Designing a minibinder for flagellar FliJ

The target is FliJ from Rhodospirillales, a helical protein of the bacterial flagellar export machinery. The site is a helical surface that mixes charged, aromatic and aliphatic side chains.

Target sequence: MAAGLKNLIRLHEWTVDERRRELGLHIRHLNELDQRVRDLEAELKREQALAGAGDMGITFGAYYNLFRYRRAHLDEKIRAKEREILEARDILSQAYMELKKYQVADEIRRREIALEDARREQAELDELGLQLYRRQSARRQAVRQKAVRSTG

Starting binder, 90 residues: MTKEEVKKQMKIIRIENGKYAGEKDREQSKEFNEIFELRDNGKITKEEKDERMDKKIEEAMEENKSLMKGHRGQMEELEEILEELEEEEE

All structures and binding outcomes here are computed, not measured. The binder's first helix lies along target Ala62, Asn65 and Tyr69, and its second spans from target Lys77 to Asp55. Every swap is made in the binder, on the current lead, which at first is the starting design.

Binder Lys49 forms a salt bridge with target Glu76, Asp50 rests on target His73, and Met75 grazes target Asp55. How does binding shift, if at all, with K49S+D50E+M75I?

Prediction: It shifts sharply downward, and no reliable bound arrangement emerges. Losing the salt bridge may contribute, but the three swaps cannot be separated.

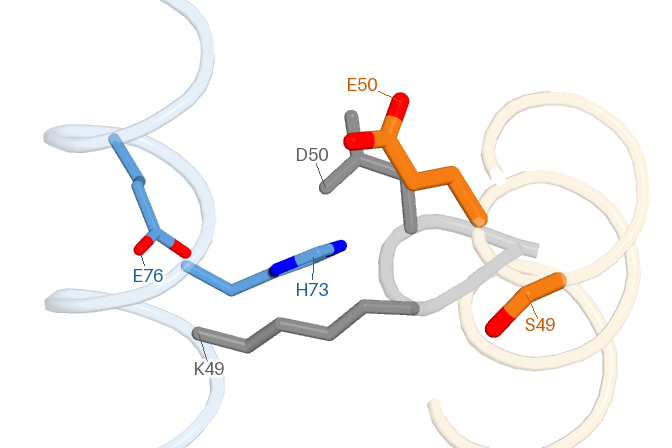
D50E and K49S near target His73 and Glu76, with old side chains gray, new ones orange and target residues blue. These views use one predicted model apiece and draw its polar contacts as dashes; some don't hold up in repeat predictions, and the text doesn't count them.

Binder Phe32, in the first helix, lies against target Leu66 and Tyr69. Does binding go down after F32L?

Prediction: Yes, a long way. Leucine keeps only the Tyr69 contact, and although binder Asn33 gains a hydrogen bond to that tyrosine, this design seems to need the ring's reach to target Leu66.

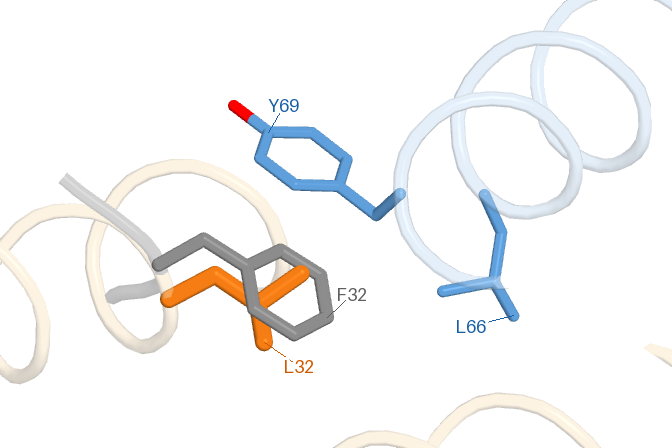
F32L beside target Leu66 and Tyr69.

Binder Phe36 touches target Tyr69, Asp50 meets target His73, and Ile57 covers target Arg70 and His73. Is F36A+D50N+I57P an improvement or a regression?

Prediction: A regression. Despite new contacts elsewhere, binder Ala36 loses target Tyr69 and Pro57 loses target His73. Proline may also strain the second helix.

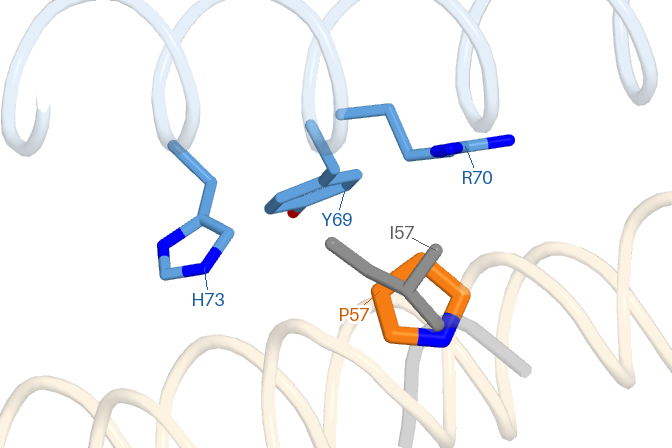
I57P with target Tyr69, Arg70 and His73.

Binder Asp54 hydrogen-bonds to target His73 and pairs with target Lys77. With D54G, would the binder hold on more firmly?

Prediction: No, far less firmly, with no dependable placement. Glycine can make neither side-chain interaction and probably loosens the helix too.

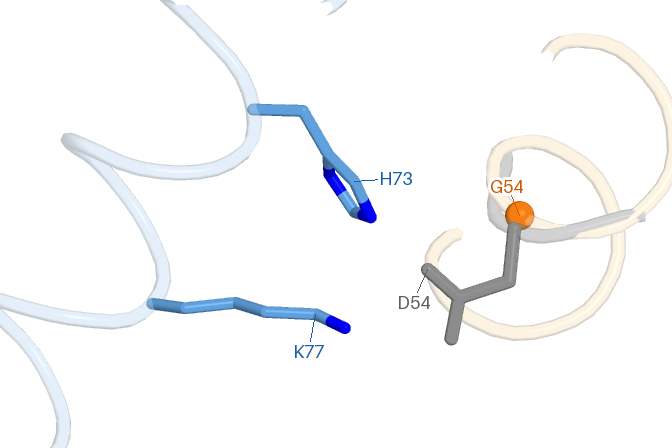
D54G laid onto the earlier pose, with target His73 and Lys77.

Binder Met68, in the second helix, sits against target Met56 and Thr59. If we swap in M68R, does the binder hold on any differently?

Prediction: Yes, it holds on better. Arginine still lies against target Met56 while adding a salt bridge to Glu47 and a hydrogen bond to Thr59. Its long stem and charged tip appear to suit this mixed patch, and the variant becomes the current lead.

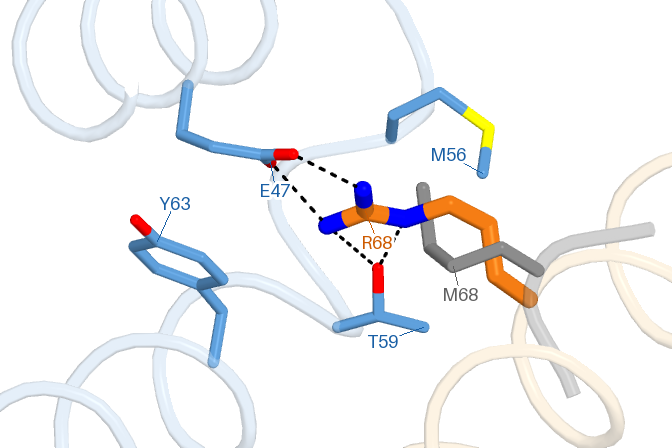
M68R among target Glu47, Met56, Thr59 and Tyr63.

Binder His71 hydrogen-bonds to target Asp55 and touches Ile58, binder Met75 meets the same aspartate, and Phe32 spans target Leu66 and Tyr69. Which way, if any, does F32L+H71F+M75I move binding?

Prediction: Downward. Phe71 contacts target Asp55, Met56 and Ile58 without the hydrogen bond, and Leu32 again misses target Leu66. Either loss could matter.

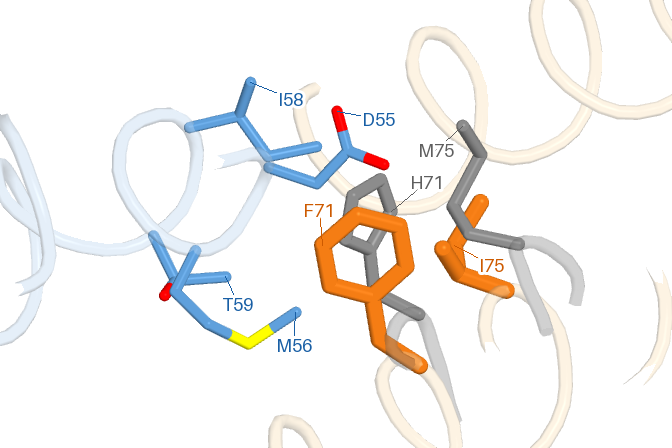
H71F and M75I near target Asp55, Met56, Ile58 and Thr59.

Binder Glu79 has no lasting contact with the target. Does binding fall after E79Y?

Prediction: No, it stays about level. The tyrosine only brushes target Asp55, probably too lightly to count.

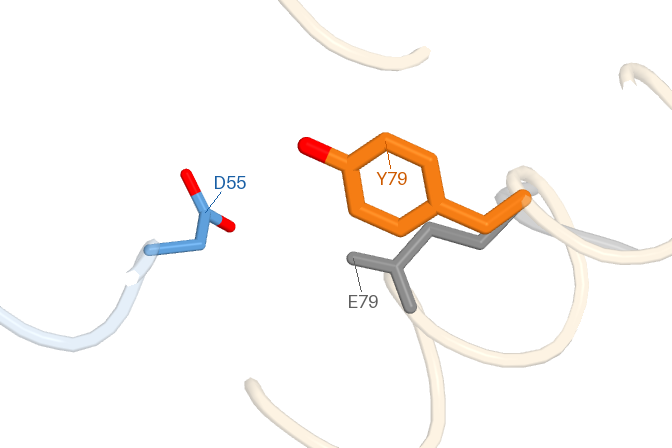
E79Y near target Asp55.

Binder Glu16 makes no steady contact, Asp25 rests on target Ala62 and Asn65, and Arg68 engages target Glu47, Met56 and Thr59. Is E16L+D25S+R68M a step forward or back?

Prediction: A large step back. The binder shifts, Ser25 only skims its partners, Met68 retains just target Thr59, and His71 loses its bond to target Asp55. Undoing the arginine plausibly explains part of this.

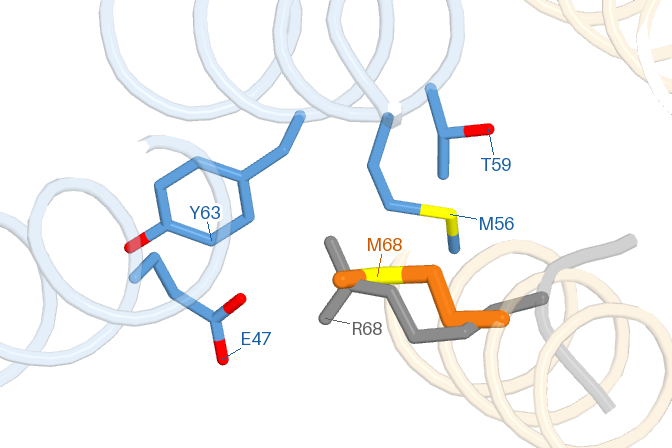
R68M among target Glu47, Met56, Thr59 and Tyr63.

Binder Asp25 lies on target Ala62 and Asn65, while Asn33 grazes target Tyr69 and Lys46 grazes target Ala80 and Arg83. Would D25A+N33D+K46W give a firmer hold?

Prediction: Yes, a firmer one. Trp46 spreads over target His73, Glu76, Lys77 and Ala80, Asp33 hydrogen-bonds to target Tyr69, and the Ala25 backbone bonds to target Asn65. Binder Asp50 also gains polar links to target His73 and Lys77. The broad indole is a tempting explanation, but no swap is tested alone. All three pass into the current lead.

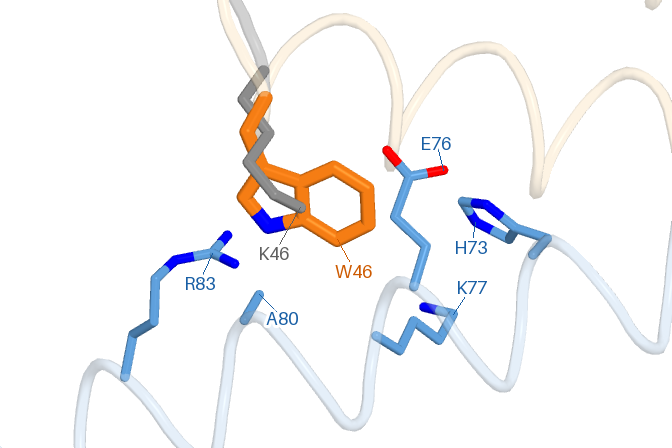
K46W with target His73, Glu76, Lys77, Ala80 and Arg83.

Binder Asp40, in the first helix, has no regular target partner. Does D40K change the hold?

Prediction: Not really. Lysine finds no partner either, which likely makes the charge reversal harmless.

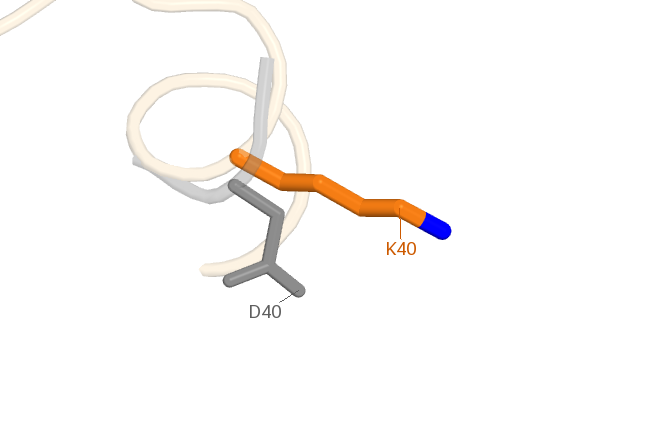
D40K, with no target residue close enough to draw.

Binder Met1 and Glu37 lie outside the interface, while Phe32 touches target Leu66 and Tyr69. How does binding respond to M1P+F32L+E37A?

Prediction: It hardly shifts. Leu32 again gives up target Leu66, while binder Phe36 settles against target Glu76. The interface may now be extensive enough to tolerate leucine, though the accompanying swaps could play a part.

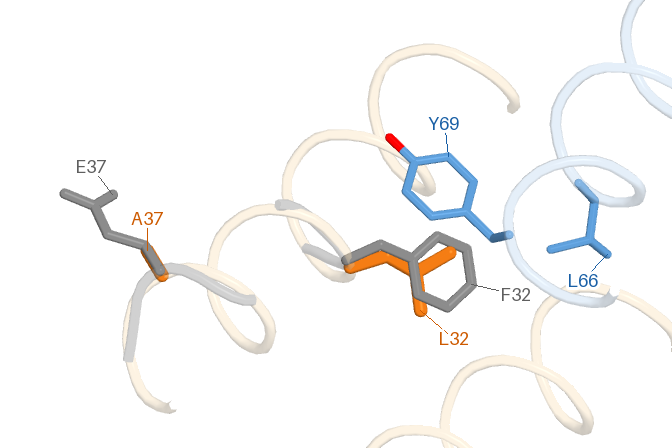
F32L and E37A, with target Leu66 and Tyr69.

Binder Glu62, in the second helix, makes no persistent contact. Does E62V bring binding down?

Prediction: No, it stays roughly level, presumably because valine also remains clear of the target.

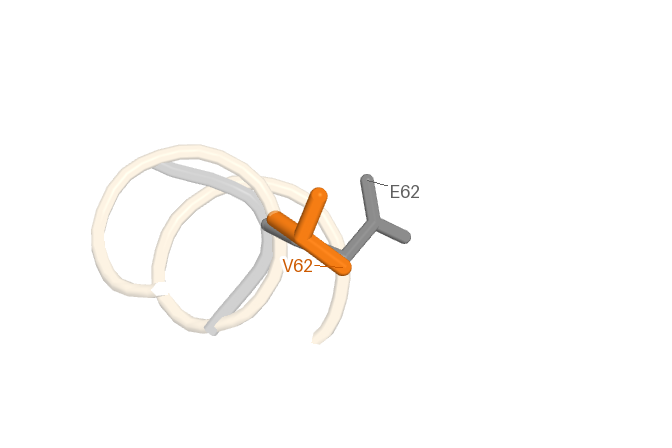
E62V, with no target residue within drawing range.

Binder Ser29 hydrogen-bonds to target Asn65 and Tyr69, Trp46 covers the patch around target Glu76, and Asp54 links to target His73 and Lys77. Does S29W+W46E+D54E improve on the current lead or fall behind it?

Prediction: It falls far behind. Glu54 keeps both links, but Trp29 lacks serine's hydrogen bonds, and Glu46 puts negative charge beside target Glu76. Binder Asp50 loses its polar links too. Repulsion and lost contacts probably combine.

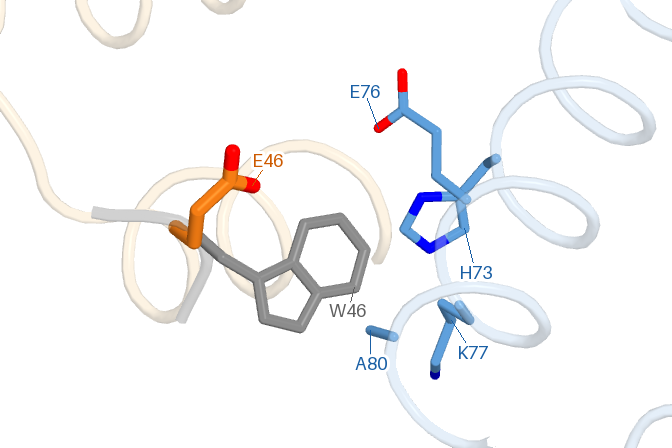
W46E with target His73, Glu76, Lys77 and Ala80.

Binder Met75 only just reaches target Asp55. Would M75I alone hold the target more firmly?

Prediction: No, about as firmly as before, although isoleucine sits more snugly on the aspartate. This suggests that the earlier losses involving M75I came from its companion swaps.

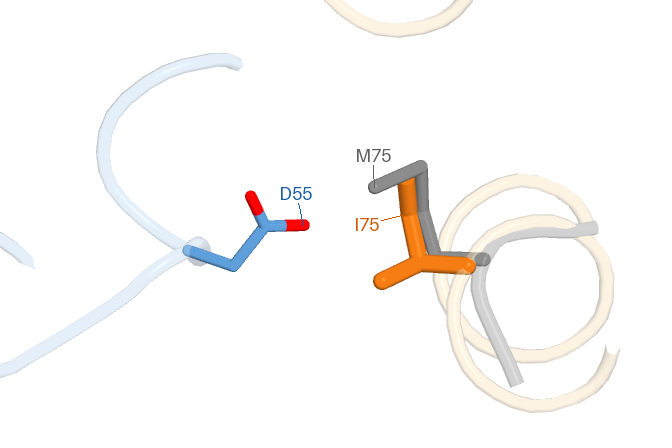
M75I beside target Asp55.

Binder Asn17 lightly touches target Ile58, as Phe36 does target Tyr69 and Glu76, and Met75 target Asp55. Does N17D+F36Y+M75Q hold on any differently?

Prediction: Not appreciably. Tyr36 and Gln75 make fuller contact, but hydrogen bonds from Ser29 to target Tyr69 and from Asp54 to target His73 disappear, perhaps cancelling any gain.

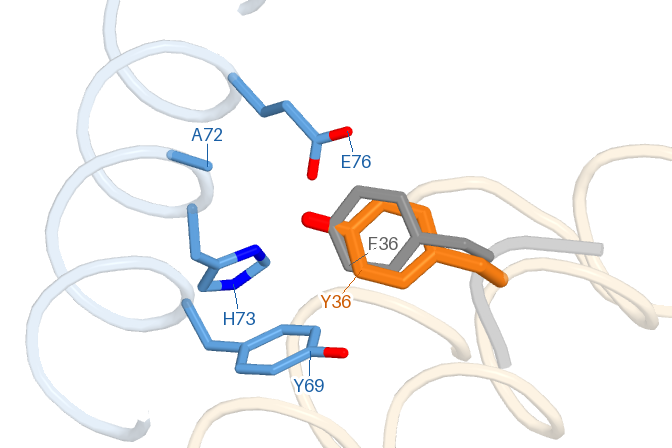
F36Y with target Tyr69, Ala72, His73 and Glu76.

Binder Asp33 bonds to target Tyr69, Ile57 leans on target Arg70 and His73, and Arg68 pairs with target Glu47. Where does D33L+I57D+R68N take binding?

Prediction: Steeply downward. The binder moves, and all three positions lose steady contact. Each swap plausibly removes something useful: a hydrogen-bond acceptor, a hydrophobic surface and a long positive side chain.

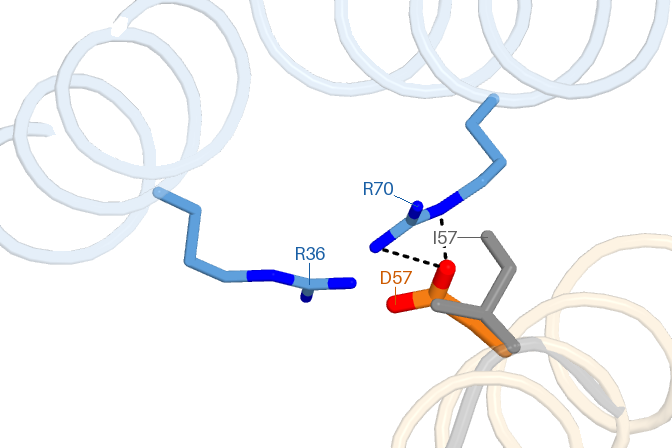
I57D, with the old binder laid onto the new pose, near target Arg36 and Arg70.

Binder Trp46 covers target His73 and its neighbours, Ala60 sits against target Leu66, and His71 bonds to target Asp55. Does binding drop after W46K+A60M+H71M?

Prediction: Yes, greatly. The binder docks differently, with Met60 on target Arg89 and Leu92, and binder Lys46 and Met71 disengaged. Crowding at position 60 or the loss of either ring could be responsible.

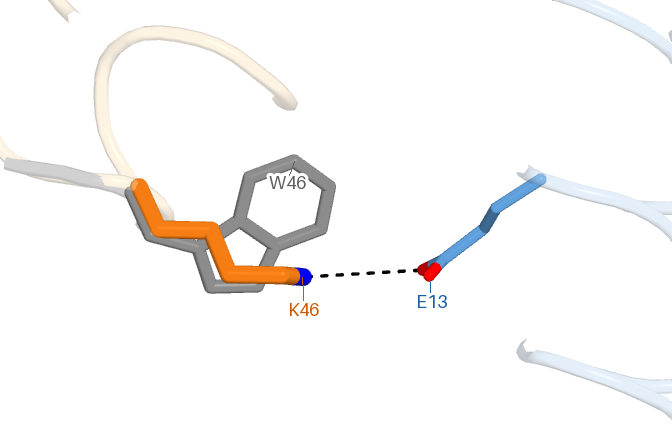
W46K, with the old binder laid onto the new pose, and target Glu13.

The best design overall carries D25A+N33D+K46W+M68R and is predicted to bind far better than the start, with a confidently modelled interface.

Final binder: MTKEEVKKQMKIIRIENGKYAGEKAREQSKEFDEIFELRDNGKITWEEKDERMDKKIEEAMEENKSLRKGHRGQMEELEEILEELEEEEE

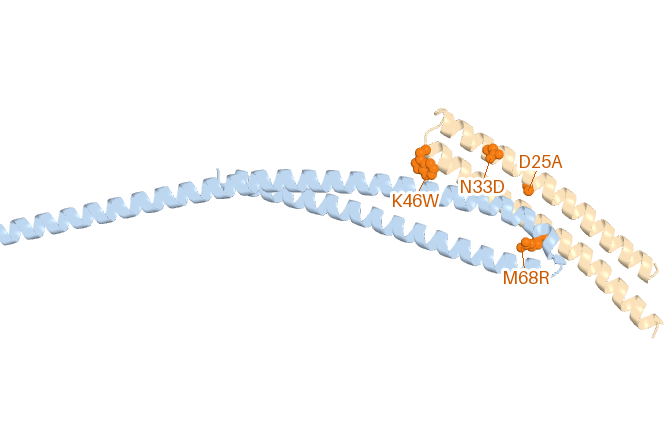
The final complex, with the target pale blue, the binder pale orange and side chains that differ from the start as orange spheres.

So what does this target want from a binder? At one end of the site, the predictions favor binder Arg68, whose length and charge match target Glu47, Met56 and Thr59, with binder Arg14 and His71 as polar partners for target Asp55. At the other end they favor binder Asp54 facing target His73 and Lys77. Evidence from combined swaps also supports a broad aromatic at binder position 46, lysine at 49 and aspartate at 50.

In between, the favored binder has small residues at 25 and 29 and hydrogen-bonding groups at 29 and 33, facing target Asn65 and Tyr69. Its nonpolar Phe32, Met53, Ile57, Ala60 and Met61 cover the target from Leu66 to His73, although leucine at 32 is tolerated in one later variant. The predictions argue against glycine or proline in the contacting part of the second helix, an acid at binder 46 or 57, and bulk at 29 or 60, though only the glycine is tested alone. Swaps at peripheral binder positions 40, 62, 75 and 79 make little predicted difference.